# Tuning an antibody Fv against a Chitinophagaceae anti-sigma factor

The target was an anti-sigma factor from Chitinophagaceae, possibly just one domain of it. The site was mostly helical, mixing hydrophobic and charged side chains.

Target sequence: MYNYTPEDLLRFLYHEMNVEDARSLESELSRDWSLREKLAVLKSAQERLNGAMESPRTEVVLNILKYAAATSAQNA

Starting Fv: VH: EVQLVESGGGLVQPGRSLRLSCAASGFTFSRYVMHWVRQVPGKGLEWVSGISPYSAVKGYVKSVKGRFTISRDNAKNSLYLQMNSLRAEDTALYYCVKDASPVFFFYQLDSWGQGTLVTVSS VL: DIQMTQSPSTLSASVGDRVTITCRASQSINNKLAWYQQKPGKAPKFLIYKASNLQRGTPSRFSGSGDGTEFSLTISSLQPDDFATYYCLETFNIPLTFGQGTKVEIK

Folding the sequences together gives this model.
Amino acid sequence: MYNYTPEDLLRFLYHEMNVEDARSLESELSRDWSLREKLAVLKSAQERLNGAMESPRTEVVLNILKYAAATSAQNA
Amino acid sequence: EVQLVESGGGLVQPGRSLRLSCAASGFTFSRYVMHWVRQVPGKGLEWVSGISPYSAVKGYVKSVKGRFTISRDNAKNSLYLQMNSLRAEDTALYYCVKDASPVFFFYQLDSWGQGTLVTVSS
Amino acid sequence: DIQMTQSPSTLSASVGDRVTITCRASQSINNKLAWYQQKPGKAPKFLIYKASNLQRGTPSRFSGSGDGTEFSLTISSLQPDDFATYYCLETFNIPLTFGQGTKVEIK
């Protein structure tokens, strides 16, 4: 059972995850629909940020997305 | 500038093997999903195979599954297609294609090579 | 596997015409559709992703629409550079499936 945090997924999307962990995440994404859905949300947010900010640092992106996730959970 | 240069095509008899190569430059090769797409001259496009950045996930069109093997060498910025048990219907121009995505899930085939011709004929 | 059906197969038009190419999926693919342009002897050029988003460098006379099973590519005022073959691609599931193509020719 793999329990990837939003930080793990963002590190993957911003190419900051080490090779061994990235390969394991690739494999888990192929098997886990819920994890793919979480990644899709973060990918959409990344694309919106890239439109407004050129190549933001992972820490900045992570803080913004933690804020957005807290707001989404409140509205869900 | 993204550049993708295919090689290894040629004329071969049915049942034989070929290995296609693609040399990539102008981007960080190890970050992106890569694909092979083929086109019979004067005809339409067919997706053949794809591979994730760390090779954990690979996909194939049904007609080549078990005969073709996609692979990559991130240290050499190279993509490969091993084609075994070739058939006449495998005759096509084979394109090396970059995905804009780091995952084998968000398919966005944004940059294409010029292709290498494979002809399978008696 | 998803089947993609493009129409028409061939379209004759003049410079300045508004042209529309359609693509139908055998099942819902949400907005996971791309459009490509291909000229003879050249590799396909990426035009549109997610049904309606223009790729960087795509002229604004191109637009895409659709969701689910029905999609279209529209060129609002055809230019000489636009005579080519156009392909849709579903980007929903492996194997990825291209439409059979629409050749846009000078009338």

Numbering is sequential along each chain. No binder here was made or tested, so all structures and binding effects are predictions. Each round was compared with the parent sequence, meaning the best design up to that point.

## Round 1: heavy-chain S55K+A56F

The predicted effect of S55K+A56F on binding was detrimental. In CDR-H2, S55 had grazed target R23 and E26, while A56 had nestled against R23, E26 and S27, its backbone hydrogen-bonding to E26. The variant could not be docked reliably. Phenylalanine may have been too bulky, but neither change was isolated.

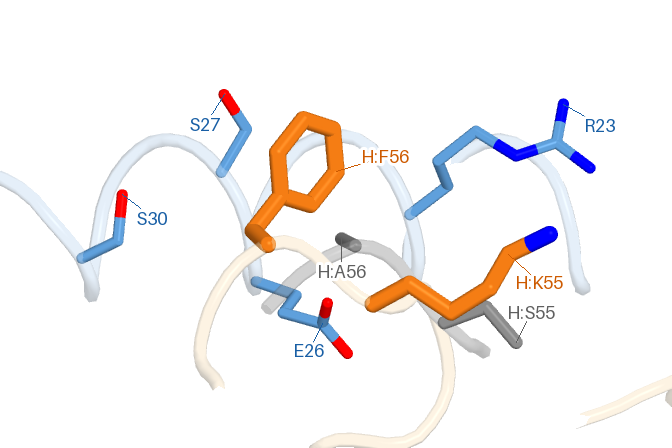
Heavy-chain S55K+A56F near target R23, E26, S27 and S30, with old side chains gray, new ones orange and target residues blue. In every panel, a dashed line is a polar contact in that particular model; the description keeps to bonds found in a majority of the models.

## Round 2: heavy-chain P53H+F106V

With P53H+F106V in place, predicted binding was weaker than for the parent sequence. P53 had only brushed target E26, whereas F106 in CDR-H3 had covered L39, A40 and K43. No dependable pose emerged. Valine has less reach than phenylalanine, though either change could have been responsible.

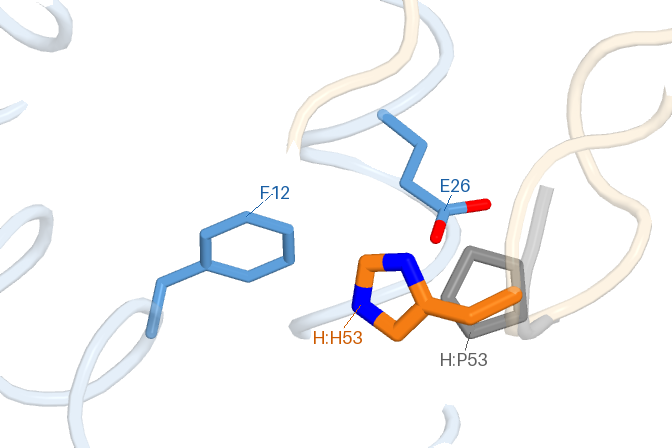
Heavy-chain P53H with target F12 and E26.

## Round 3: heavy-chain Y54R+P102Y

Y54R+P102Y was expected to lower affinity sharply. Y54 had lain across target V19, A22, R23 and E26, and P102 had skimmed F12, L13, H15 and K43. The variant's placement was uncertain. Swapping a broad ring for a positive charge near target R23 plausibly hurt, although P102Y may have contributed.

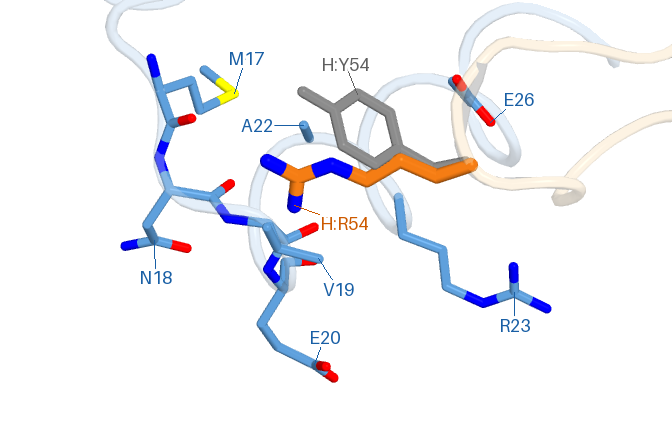
Heavy-chain Y54R, laid onto the parent's pose, with target V19, A22, R23 and E26.

## Round 4: heavy-chain S55R

The call for S55R was that predicted binding stayed flat. Serine had made little contact with target R23 and E26, and arginine brought a like charge close to R23. This peripheral position apparently tolerated that, but the change was not kept.

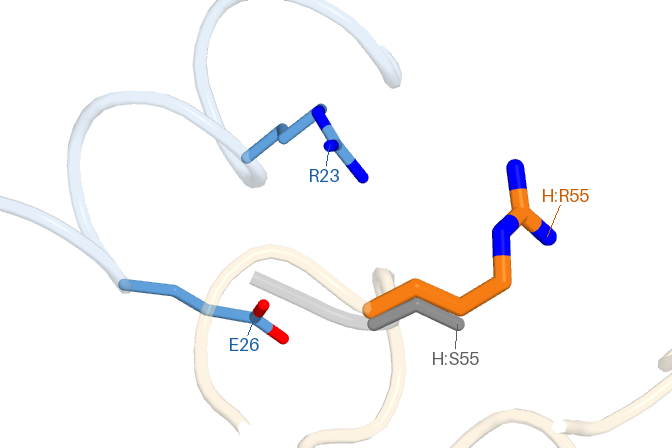
Heavy-chain S55R beside target R23 and E26.

## Round 5: heavy-chain P102N

The modelled effect of P102N on binding was favorable. Where proline had made only glancing contacts, asparagine hydrogen-bonded to the backbone of target F12 and rested against H15. Its amide probably supplied a polar partner that proline could not. P102N joined the parent sequence.

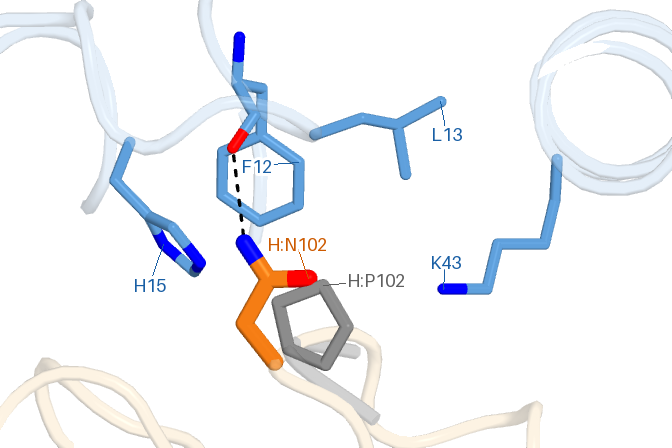
Heavy-chain P102N with target F12, L13, H15 and K43.

## Round 6: heavy-chain P53G

With P53G in place, computed binding was weaker than for the parent sequence. Glycine made a backbone hydrogen bond to target E26, which proline had hardly reached, but heavy-chain V57 lost its contact with E26. Proline's rigidity may have helped shape CDR-H2.

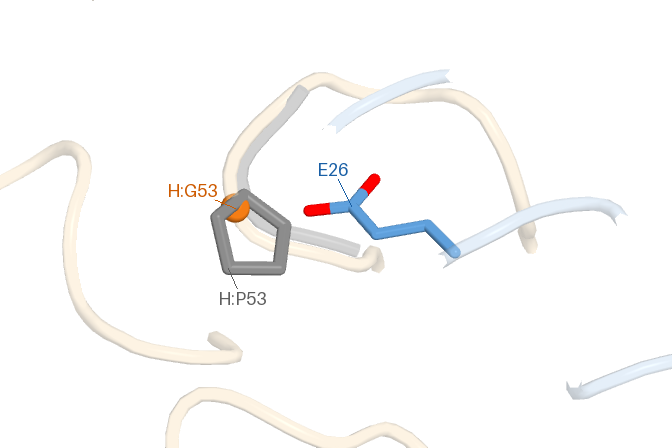
Heavy-chain P53G beside target E26.

## Round 7: heavy-chain V103T

V103T was expected to lower affinity. Valine and threonine both sat against target F12 and L39, so the contacts alone did not explain it. A hydroxyl may have been costly to bury against those hydrophobic side chains.

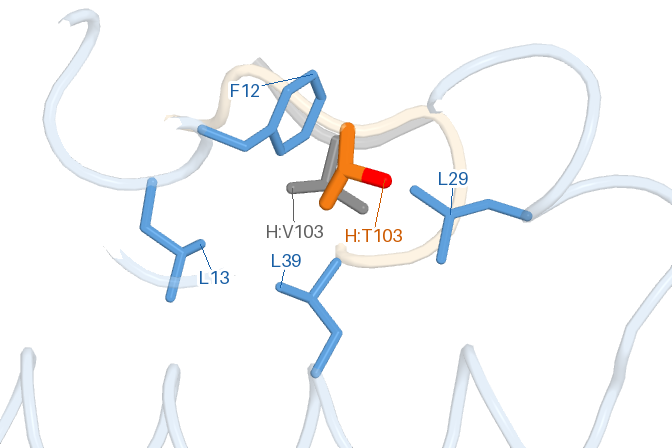
Heavy-chain V103T among target F12, L13, L29 and L39.

## Round 8: heavy-chain P53R

For P53R, the prediction was that binding went down. Unlike proline, arginine lay against target F12 and hydrogen-bonded to its backbone and to H15, with a further bond from its own backbone to E26. Meanwhile, heavy-chain N102 traded its hydrogen bond to the F12 backbone for one to target K43. The new contacts apparently did not repay losing proline and disturbing N102.

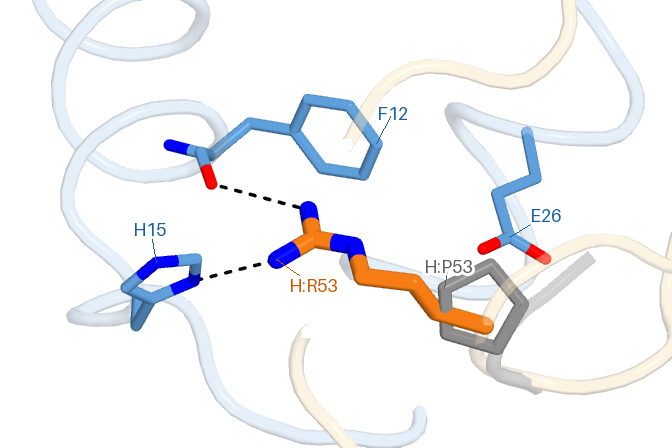
Heavy-chain P53R with target F12, H15 and E26.

## Round 9: heavy-chain R31Y

The predicted effect of R31Y on binding was beneficial. This CDR-H1 position leaned on target H15 both before and after. No new partner explained the gain, but a neutral aromatic ring may have suited histidine better than a flexible, charged side chain. R31Y was carried forward.

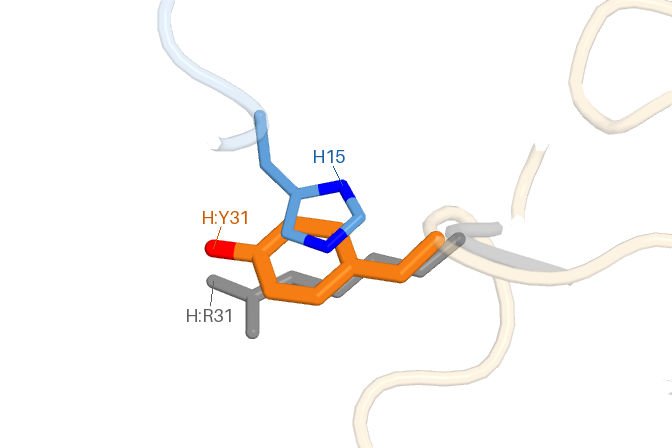
Heavy-chain R31Y beside target H15.

## Round 10: heavy-chain Q108K

With Q108K in place, modelled binding was weaker than for the parent sequence. Glutamine had just reached target E47. Lysine, despite being opposite in charge to E47, held no lasting target contact. Heavy-chain V57 gained contact with target S30, leaving the cause of the drop unclear.

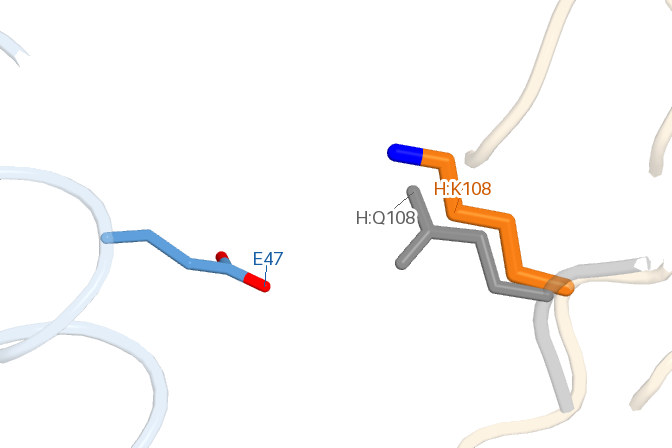
Heavy-chain Q108K near target E47.

## Round 11: heavy-chain F105T

F105T was expected to reduce affinity greatly. Phenylalanine had spanned target L29, S30 and R36, whereas threonine only grazed R36. Heavy-chain V57 picked up target S30, but that apparently could not replace a large ring covering the helical surface.

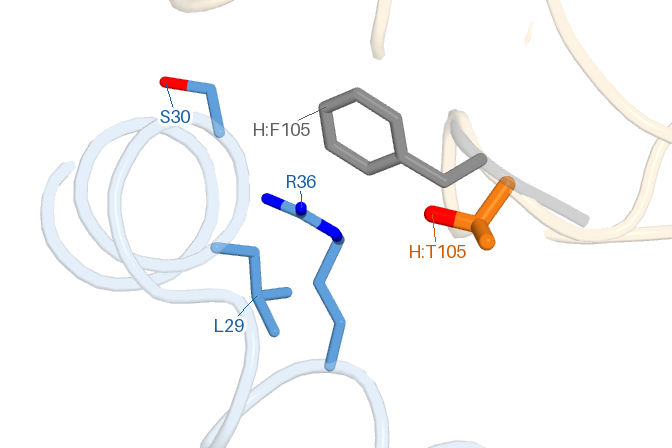
Heavy-chain F105T with target L29, S30 and R36.

## Round 12: heavy-chain Y31D+Y54L

The call for Y31D+Y54L was that predicted binding fell a long way. The change removed the rings facing target H15 and the V19, A22, R23 and E26 patch, and no trustworthy pose remained. Aspartate and leucine both lack tyrosine's flat face, but their effects could not be separated.

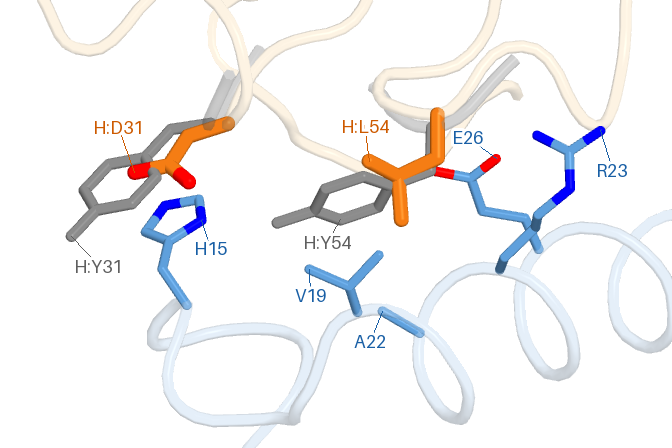
Heavy-chain Y31D+Y54L with target H15, V19, A22, R23 and E26.

## Round 13: heavy-chain V57L

The computed effect of V57L on binding was detrimental. Leucine kept valine's contact with target E26, but heavy-chain N102 stopped nestling against target F12. The longer side chain may have nudged the Fv out of position.

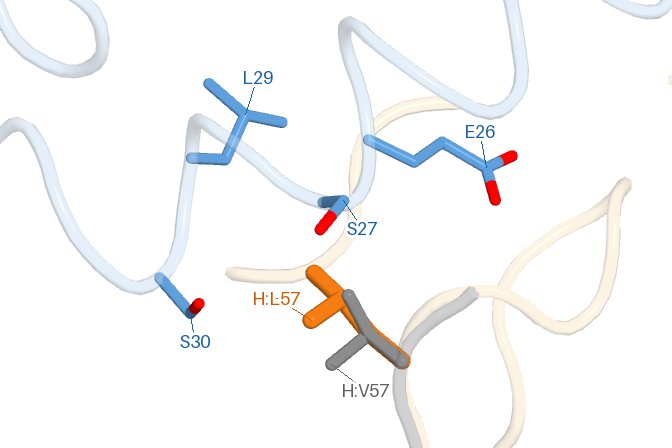
Heavy-chain V57L near target E26, S27, L29 and S30.

## Round 14: heavy-chain P53Q

With P53Q in place, predicted binding was weaker than for the parent sequence. Glutamine added a backbone hydrogen bond to target E26, and heavy-chain V57 reached target S30. However, heavy-chain N102 let go of target F12, bonding instead to K43 and the L13 backbone. As with glycine and arginine, removing proline seemed to unsettle other contacts.

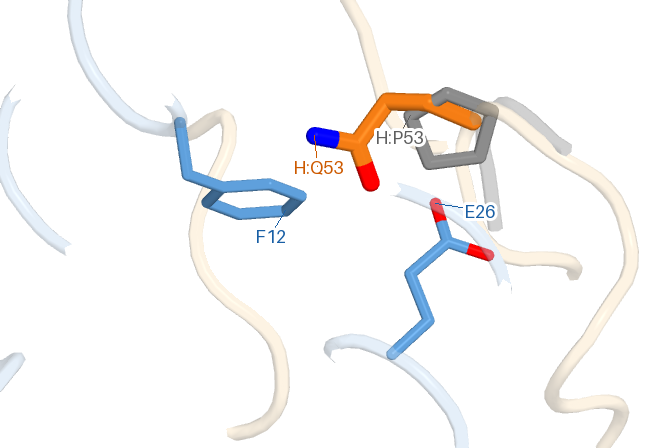
Heavy-chain P53Q with target F12 and E26.

## Round 15: heavy-chain S52N

S52N was expected to lower affinity drastically. Serine had sat against target E26 and hydrogen-bonded to it, while the asparagine variant had no reliable pose. The spot probably needed the short reach of a hydroxyl and could not fit an amide.

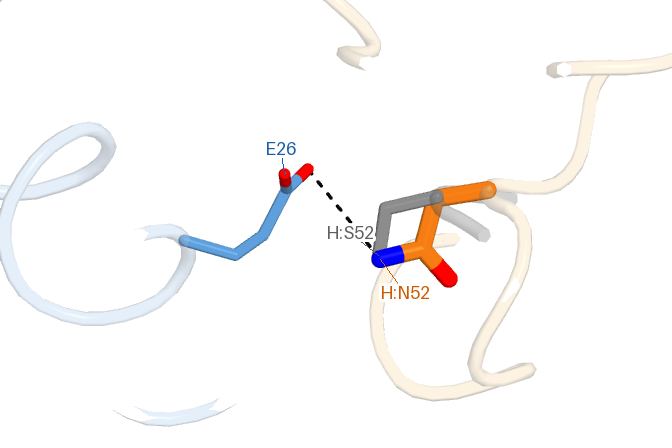
Heavy-chain S52N beside target E26.

## Round 16: heavy-chain Y54K+F106K

For Y54K+F106K, the prediction was that binding went steeply down. Y54 had covered the patch around target R23, and F106 the one around K43. With lysines there, the complex could not be modelled convincingly. Lost ring surface and charge repulsion were plausible causes at either position.

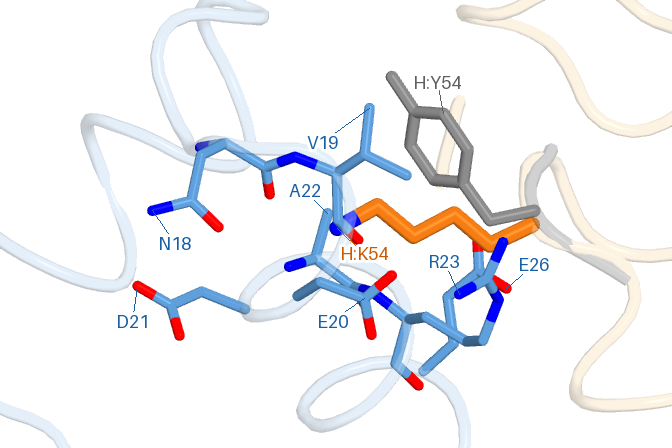
Heavy-chain Y54K, laid onto the parent's pose, with target V19, A22, R23 and E26.

## Round 17: heavy-chain V103A + light-chain I94P

The predicted effect of V103A+I94P on binding was favorable. Alanine kept valine's contact with target F12 but gave up L39. Heavy-chain V57 gained target S30, while heavy-chain F105 lost L29 and S30. Light-chain position 94, in CDR-L3, had no persistent target contact as either residue. A smaller nonpolar side chain or a stiffer loop might have helped, but neither change could be credited alone. Both were kept.

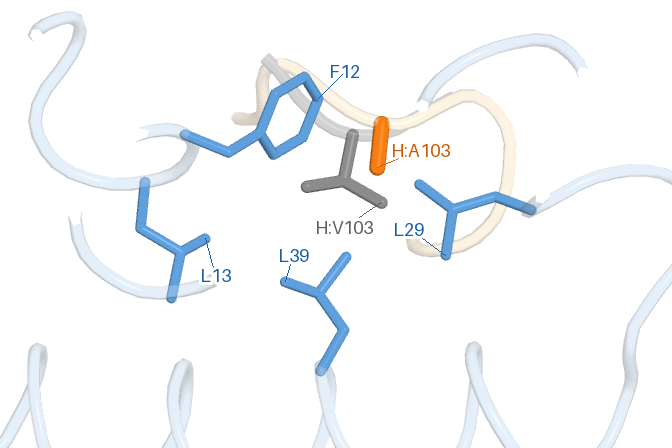
Heavy-chain V103A among target F12, L13, L29 and L39.

## The final design

The best design carried heavy-chain R31Y+P102N+V103A and light-chain I94P. It was predicted to bind far better than the starting Fv, with moderate confidence in the modelled interface.

Final sequence: VH: EVQLVESGGGLVQPGRSLRLSCAASGFTFSYYVMHWVRQVPGKGLEWVSGISPYSAVKGYVKSVKGRFTISRDNAKNSLYLQMNSLRAEDTALYYCVKDASNAFFFYQLDSWGQGTLVTVSS VL: DIQMTQSPSTLSASVGDRVTITCRASQSINNKLAWYQQKPGKAPKFLIYKASNLQRGTPSRFSGSGDGTEFSLTISSLQPDDFATYYCLETFNPPLTFGQGTKVEIK

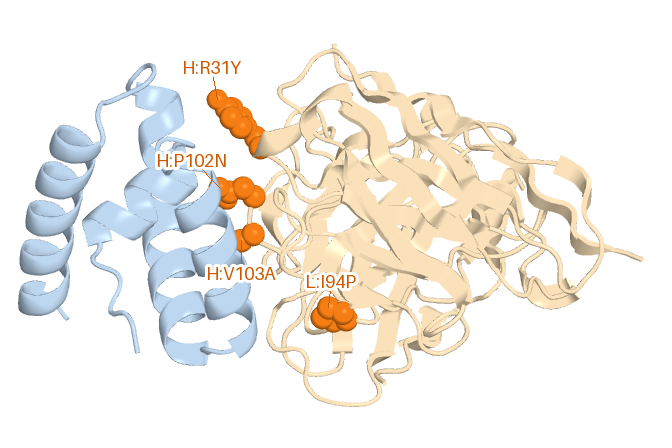
The final complex, with the target pale blue, the binder pale orange and side chains that differ from the start as orange spheres.

## What this target wants

The predictions favored an interface carried by the heavy chain. Around target E26, they favored heavy-chain S52 as a small hydrogen-bond donor, a rigid P53 and a compact V57. Around target F12 and H15, they favored an aromatic heavy-chain Y31, an amide at 102 bonding to the F12 backbone, and a small nonpolar residue at 103.

Heavy-chain F105 supplied a large ring, finally against target R36 and A40. Heavy-chain Y54 covered target V19, A22, R23 and E26, with A56 alongside, and F106 covered target L39, A40 and K43. Keeping those three looked prudent, although they were only replaced in paired changes.

The predictions argued against enlarging heavy-chain 52 or 57, replacing P53, putting a hydroxyl at 103 or lysine at 108, and stripping out the aromatic rings. Extra hydrogen bonds did not raise predicted affinity when they came at the expense of existing contacts.